# Notes on a minibinder for an EthD domain protein

## The site around F94

F94 was the only aromatic residue the target offered at this site. It lay on a helix with Q91, A95 and A98 nearby in sequence, and the chain then ran through a loop, S101 to P105, into a strand holding T106 and V107. Most of this surface is nonpolar or uncharged; D86, further back along the chain, carries a negative charge.

The target was an EthD domain-containing protein from the fungus *Elsinoe*. The binder was a 69-residue helical minibinder. Every structure and every binding effect described here was computed by a model; nothing was measured. Each mutant was compared with the working design, meaning the best design up to that point.

Target sequence: MPTHDASHWTTKSRDDYVFQLLHPRSAEGNFNFDYFFNVHLQKTNDVFKPASLIQTLITRADPTTDFLVVATFIFSDEKRFRKAIDSPEGQALFADVANFSPATPTVVSGVVVREH

Starting binder sequence: MKFKSPEDLFERFFKLAGENSDKNLAELKELFEEVLSGYSPEERAEFEAYVEGLKDTVFGIFLQRLLRN

The two are predicted to dock like this:
Amino acid sequence: MPTHDASHWTTKSRDDYVFQLLHPRSAEGNFNFDYFFNVHLQKTNDVFKPASLIQTLITRADPTTDFLVVATFIFSDEKRFRKAIDSPEGQALFADVANFSPATPTVVSGVVVREH
Amino acid sequence: MKFKSPEDLFERFFKLAGENSDKNLAELKELFEEVLSGYSPEERAEFEAYVEGLKDTVFGIFLQRLLRN
């Protein structure tokens, strides 16, 4: 029997965790896309896939925004993600940004509370 | 080394990280601590406070953890 609960968020939380990196527009012209796609993202796979990574989305931000590139990493286990970021390999990932961008990205992260 | 501003030093460390991408974290930490040893305790404290204010950035998080702040 179907039931519908229209008064709240979706009826399930998957404890998915989003880790988003907002690369600033100021990096335009000096962002090394070849290194980013072919080297950096392979390094992120090596660190994040064992830590419950389920999806990576690389978005070219619209030219009118304050951002150039948005990297979105989605994990199914926040605790495994946090352990990976705190590891030497995860910290090396943060240092690697200097190899492809003239500017550090902003971190926006949080738990998925609704999927529509 | 003449201290210009914490922002200038942050950008210098960002550049150094890229120039030393072949170094492991312990080696990079030693390099950064050697650079910091050229500044007064007051200048270092000002820099560390600046880095704490940037803990919503990737490199700010990295530096804070690397230097144990």

In the starting model, binder helix 1 placed F10 and F14 against the target's loop. Helix 4 supplied V58, F59, I61, F62 and R65, with D56 and T57 just before it. L25 on helix 2 touched P88 and Q91.

## Helix 1 and the 101–104 loop

The first mutant carried one replacement on helix 1, F14->Y. It was predicted to strengthen binding, and Y14 was carried forward. F14 had rested against V97, A98, S101, P102, A103 and T104. Y14 kept its contacts with A98, P102, A103 and T104, and its side chain gained a hydrogen bond to the backbone of S101. The likely reason is that tyrosine stays aromatic while adding a polar group that the loop backbone can satisfy.

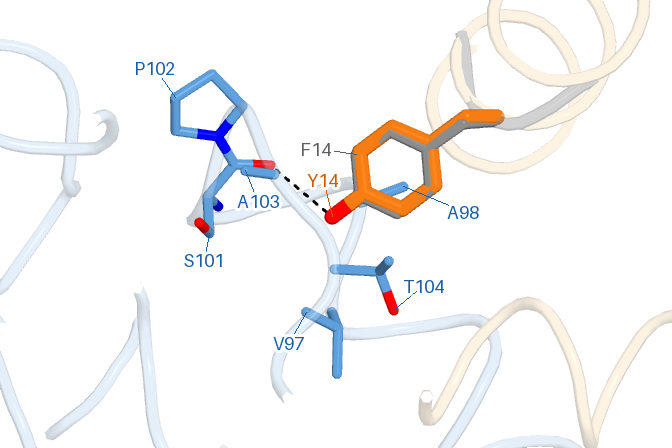
F14->Y beside target residues V97, A98, S101, P102, A103 and T104, with the old side chain in gray, the new one in orange and the target's residues in blue. In every panel, a dashed line is a polar contact in that particular model; the description keeps to bonds found in a majority of the models.

## The outer end of helix 1 and the face of helix 4

The next mutant, F10->A/I61->Y, changed helix 1 and helix 4 together. It was less likely to bind, by the model, so the working design stood. F10 had covered T104, and A10 made no steady contact with the target. Y61 still met F94 and V107, as I61 had. The lost aromatic contact at position 10 may have contributed, but the pair was not separated.

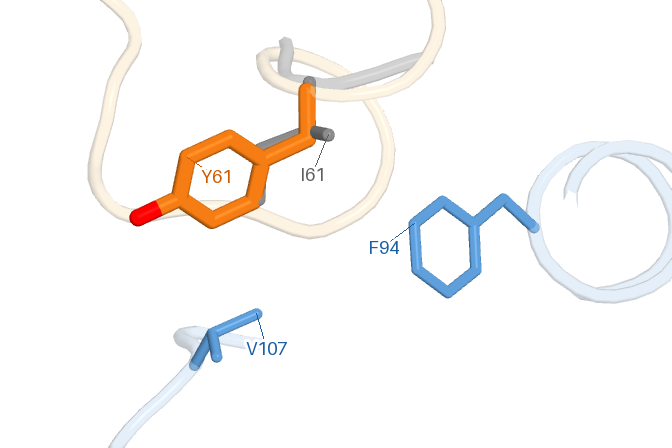
I61->Y beside target residues F94 and V107.

T57->A/R65->I came next, one replacement in the loop before helix 4 and one further along that helix. The mutant was predicted to destabilize the complex severely and was set aside. R65 had formed a salt bridge with the target's D86; I65 touched only Q91. A57 kept just a weak contact with T104 and P105, where T57 had sat firmly against T104. Losing the positive charge opposite D86 is a plausible cause, though the smaller residue 57 may have shared in it.

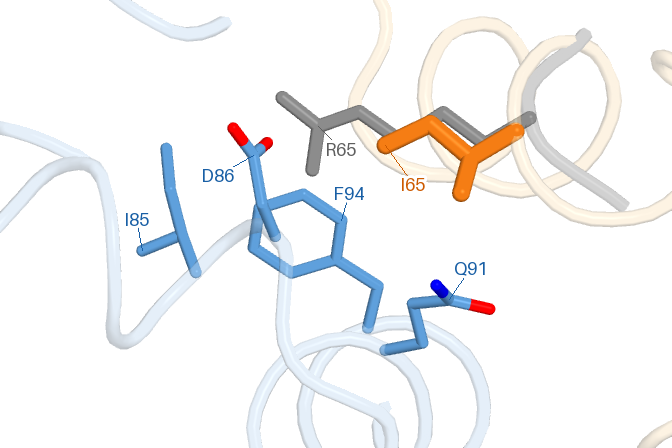
R65->I beside target residues I85, D86, Q91 and F94.

I61->M was then tested alone. It was predicted to be neutral, and the working design kept I61. Both side chains touched F94 and V107, which fits the result: each is nonpolar and of similar size.

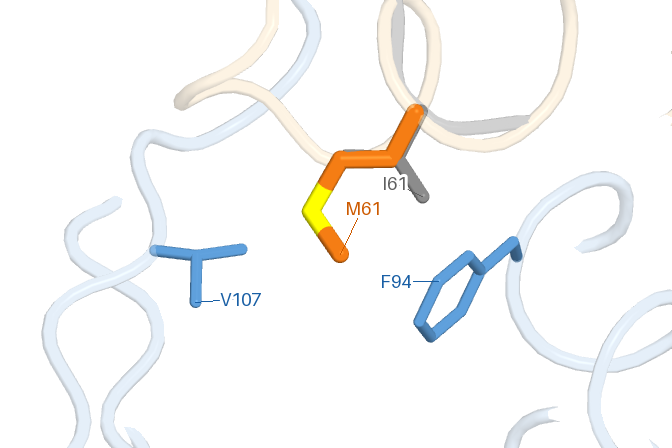
I61->M beside target residues F94 and V107.

F59->N/F62->Y altered two aromatic positions on helix 4. The mutant was predicted to be strongly deleterious and was not kept. F59 had pressed against T104 while its backbone hydrogen-bonded to that residue, and F62 had covered Q91, F94 and A95. The model could not place the mutant reliably, so its new contacts cannot be read. Both replacements added polarity to largely nonpolar contacts, and their effects cannot be told apart here.

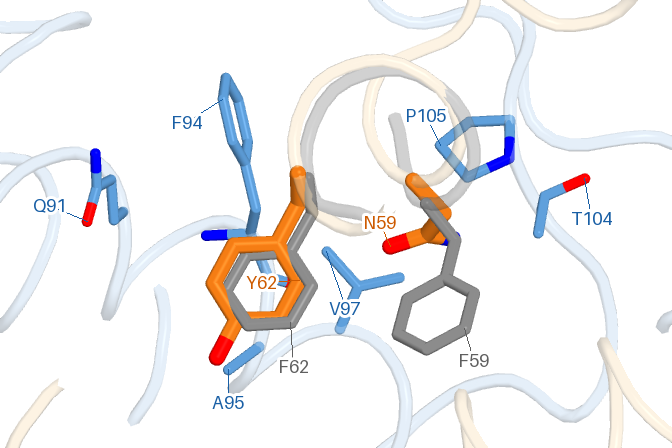
F62->Y and F59->N beside target residues Q91, F94, A95, V97, T104 and P105.

## Position 14 again, with its neighbors

Y14->N/D56->N paired helix 1 with the loop before helix 4. Binding was predicted to weaken greatly, and the working design was unchanged. N14 kept only faint contact with A98 and P102, losing A103, T104 and the hydrogen bond to the backbone of S101. Position 56 held its backbone-to-backbone hydrogen bond with V107 after the replacement. The contacts therefore point toward the smaller, non-aromatic residue 14, without proving it.

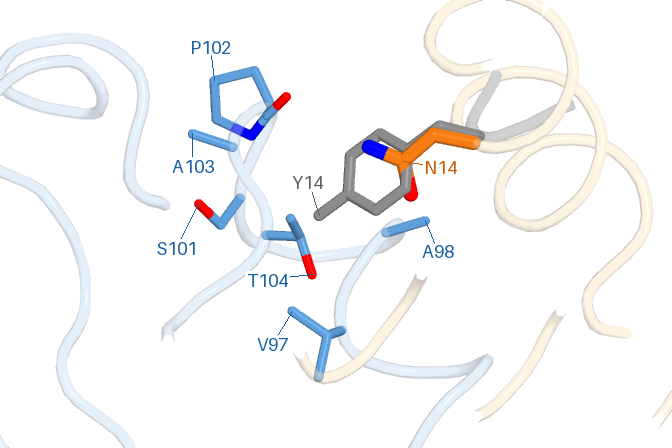
Y14->N beside target residues V97, A98, S101, P102, A103 and T104.

Y14->E/F62->L/R65->M changed three contact positions at once. By the model this mutant was far less likely to bind, and none of the three was kept. No dependable placement emerged, so only the old contacts are informative: Y14 on the loop, F62 on Q91, F94 and A95, and R65 paired with D86. The mutant gave up two aromatic rings and a positive charge, any of which could have mattered.

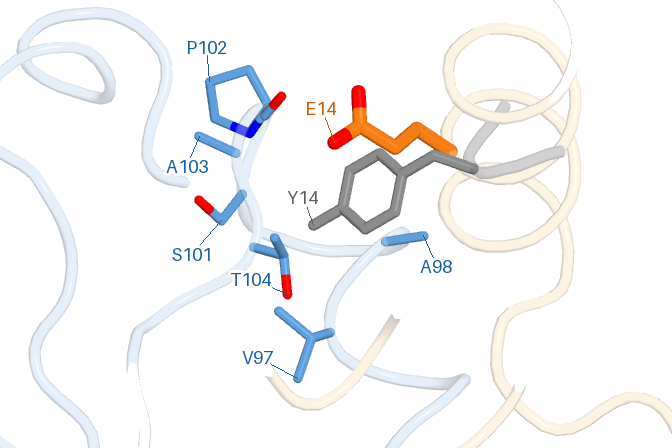
Y14->E, with the variant laid onto the earlier design's pose, beside target residues V97, A98, S101, P102, A103 and T104.

## The start of helix 4 beside P105

V58->N was a single replacement at the start of helix 4. It was predicted to destabilize the complex by a wide margin and was dropped. V58 had touched L21, F94 and P105, with backbone hydrogen bonds to T104 and P105. The mutant's pose was too uncertain to show what replaced them. A polar side chain probably suits this nonpolar pocket poorly.

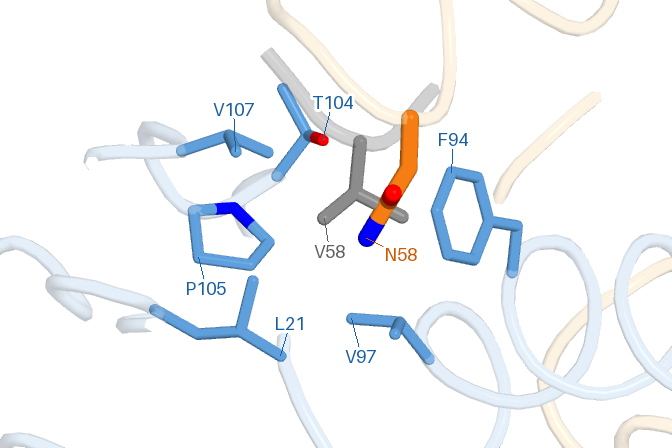
V58->N, with the variant laid onto the earlier design's pose, beside target residues L21, F94, V97, T104, P105 and V107.

The following mutant, D56->N/V58->A/I61->M, returned to the same stretch. It was predicted to be beneficial, and all three replacements entered the working design. N56 preserved the backbone hydrogen bond with V107. A58 still touched F94 and P105 and kept its backbone bond to P105, but lost L21 and the backbone bond to T104. M61 now touched V107 alone.

On paper, then, the mutant made fewer contacts, and the contacts do not explain its gain. I61->M had been neutral by itself in the earlier background, which leaves D56->N, V58->A or a joint effect as possible sources.

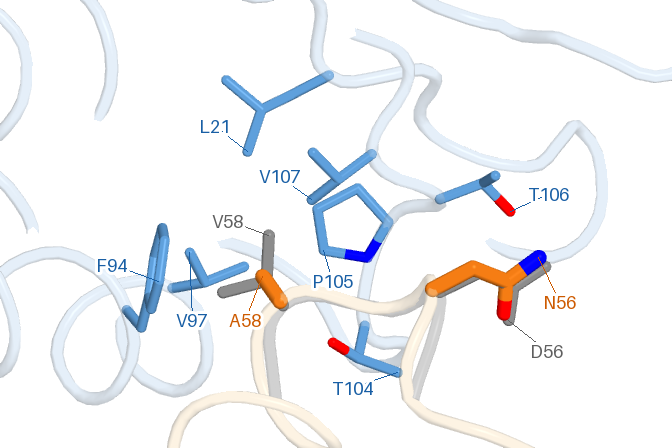
V58->A and D56->N beside target residues L21, F94, V97, T104, P105, T106 and V107.

## Position 62, and the contact from helix 2

F62->E was a lone replacement in the middle of helix 4. Binding was predicted to weaken greatly, so F62 stayed. The phenylalanine had covered Q91, F94 and A95; the mutant had no trustworthy pose. A negative charge in place of an aromatic ring is a poor match for F94 and A95, which is the likely reason.

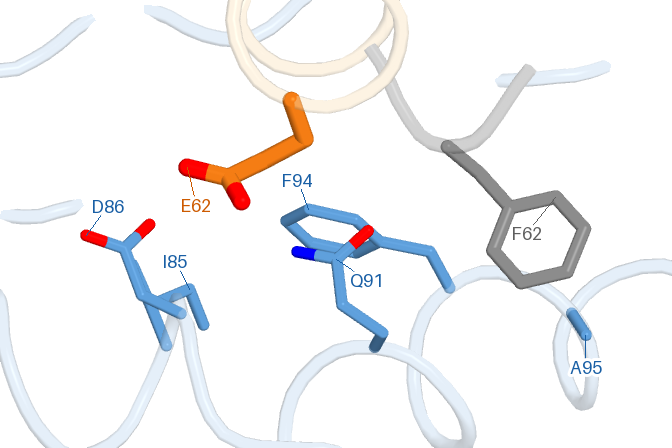
F62->E, with the variant laid onto the earlier design's pose, beside target residues I85, D86, Q91, F94 and A95.

L25->N/N56->L joined helix 2 to the loop before helix 4. The mutant was predicted to be highly deleterious, and the working design remained in place. L25 had rested on P88, and N56 had held V107 through its backbone. The model gave no reliable arrangement for either new residue. Polar N25 would be expected to suit P88 less well, but the effect of L56 was not isolated.

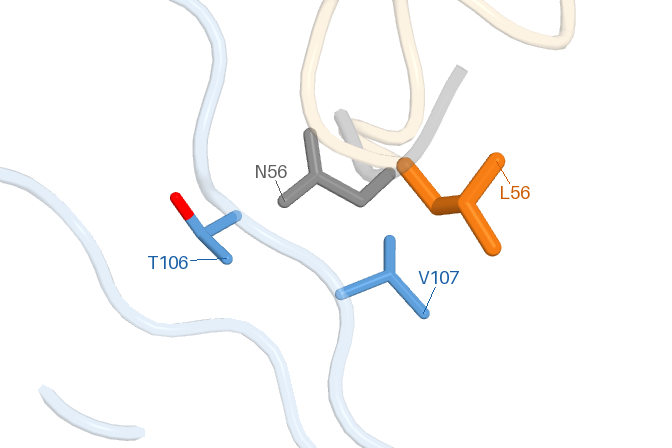
N56->L, with the variant laid onto the earlier design's pose, beside target residues T106 and V107.

## Helix 2, away from the target

L28->I/G38->A changed two helix 2 residues that made no steady contact with the target. The mutant was predicted to stabilize the complex, and both replacements were carried forward. Neither new side chain reached the target either. Contacts appeared elsewhere instead: A17 and S21 met A95, and the backbone of G18 hydrogen-bonded to N99. The benefit was presumably indirect, through the binder's own shape, and the two replacements cannot be ranked against each other.

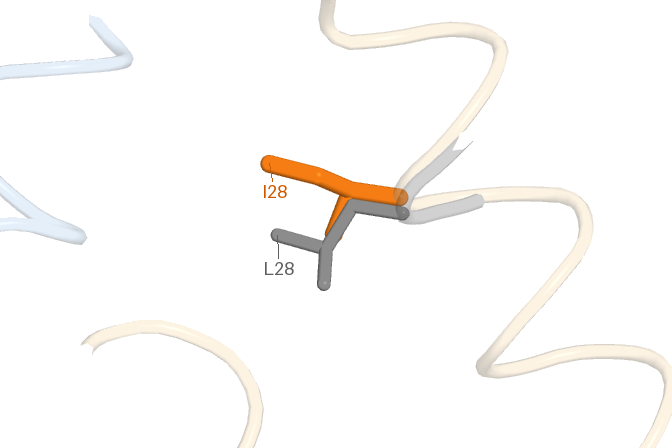
L28->I, with no target residue close enough to be drawn.

## The far end of helix 1, beside A95 and N99

E11->N/A17->T/M61->L spread three replacements over helices 1 and 4. It was predicted to destabilize the complex strongly and was not adopted. T17 touched A95 and A98, and L61 touched F94 as well as V107, so neither position lost its footing. What disappeared was the G18 backbone bond to N99 and both S21 contacts, with A95 and N99. The larger, more polar T17 may have disturbed its neighbors, but three changes were mixed here.

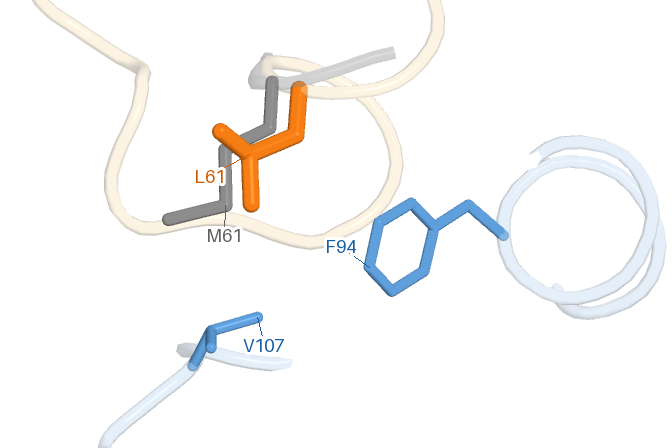
M61->L beside target residues F94 and V107.

D8->E/F13->L altered two helix 1 residues that did not steadily touch the target. By the model, the mutant was much less likely to bind, and the working design stood. Contacts from A17 and G18 were lost, as was the one between S21 and A95. Others formed, including a hydrogen bond from the Y14 side chain to the backbone of T104. The pair alone could not show which replacement was responsible.

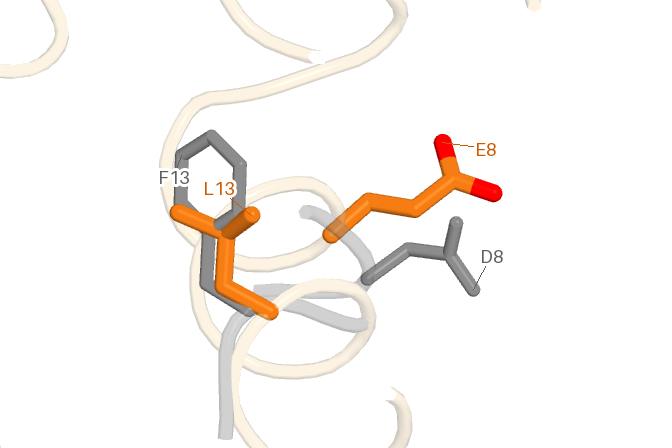
D8->E and F13->L, with no target residue close enough to be drawn.

F13->L was then tested by itself. It too was predicted to weaken binding greatly, so F13 was retained. The same contacts from A17, G18 and S21 vanished, while S21 moved to N99 and M61 regained F94. Since residue 13 did not touch the target, the smaller, non-aromatic leucine probably acted by shifting the binder itself.

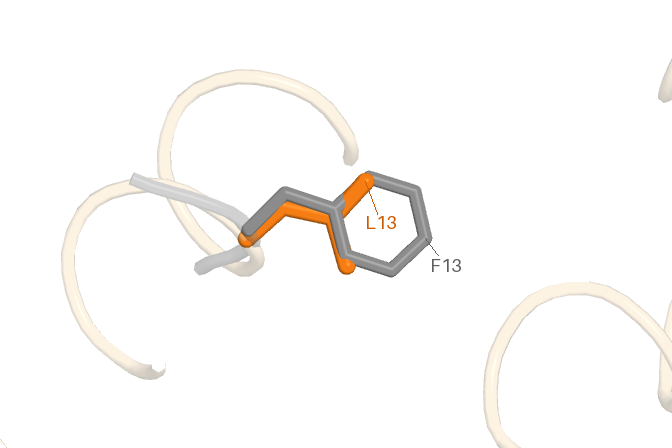
F13->L, with no target residue close enough to be drawn.

G18->W/R65->T put a large side chain on helix 1 and removed the charge on helix 4. The mutant was predicted to be severely deleterious and was rejected. W18 gained A98, S101 and P102, but the G18 backbone bond to N99 was gone, as were the A17 and S21 contacts with A95. T65 hydrogen-bonded to Q91 but no longer engaged D86, which R65 had held by a salt bridge and a hydrogen bond to its backbone. Tryptophan's bulk and the lost charge are both reasonable suspects.

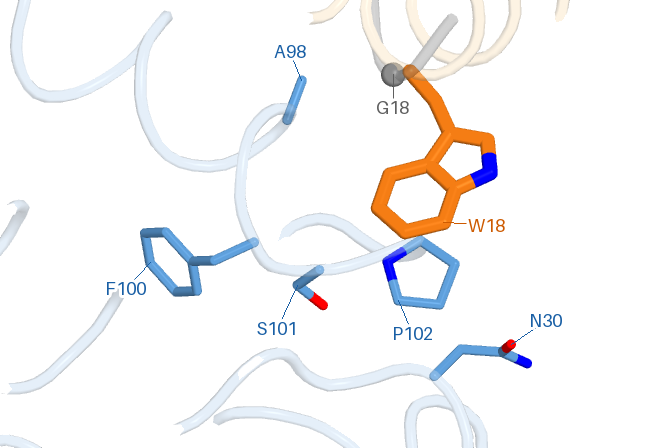
G18->W, with the old binder laid onto the new pose, beside target residues N30, A98, F100, S101 and P102.

D8->E was also tested alone. It was predicted to be neutral, and the working design kept D8. Neither residue steadily touched the target, and both carry the same negative charge. This result, beside that of F13->L alone, suggests that the leucine accounted for most of the harm when the two were combined.

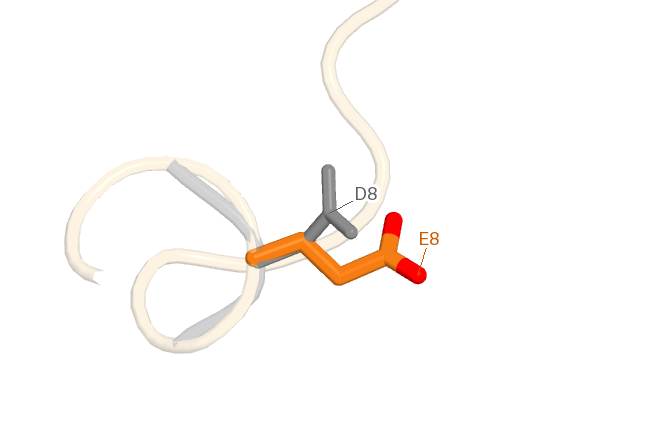
D8->E, with no target residue close enough to be drawn.

## The design that stood at the end

The best design overall was the one reached with L28->I/G38->A. Relative to the start it carried F14->Y, L28->I, G38->A, D56->N, V58->A and I61->M, and it was predicted to bind far more strongly than the starting design.

Final binder sequence: MKFKSPEDLFERFYKLAGENSDKNLAEIKELFEEVLSAYSPEERAEFEAYVEGLKNTAFGMFLQRLLRN

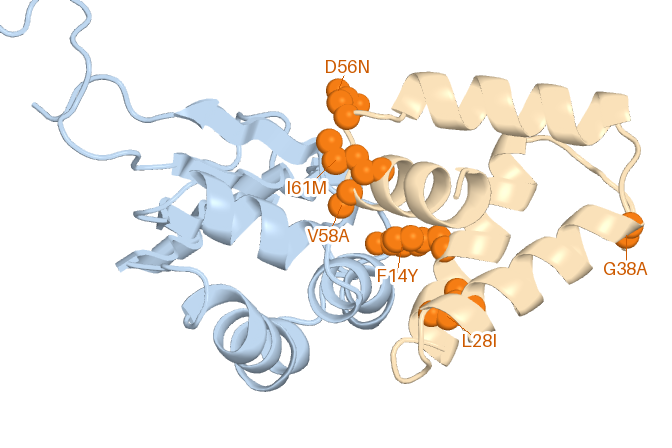
The whole final complex, with the target in pale blue, the binder in pale orange and the side chains that differ from the start shown as orange spheres.

## What this target wants from a binder

The predictions favor an aromatic side chain with a polar tip at binder position 14, where tyrosine beat phenylalanine against the 101–104 loop. Asparagine and glutamate there appeared only in mutants that fared far worse, always alongside other changes.

Position 62 favors phenylalanine over F94, A95 and Q91. Glutamate alone was heavily penalized, and tyrosine and leucine occurred only in failing combinations. Position 58 favors a small nonpolar residue: valine and alanine both served, while asparagine alone did not. Position 61 accepted isoleucine or methionine.

Arginine at 65 is favored opposite D86. Isoleucine, methionine and threonine all came with large predicted losses, though never as lone changes. F10, L25 and F59 are best kept nonpolar on present evidence, which is weaker because each was changed only in company.

Residues that do not touch the target still deserve care. F13 should stay, and G18 and A17 are safest left small, although the evidence on those two is mixed with other changes. What the predictions advise against most clearly is placing polar or charged side chains against F94 and P105.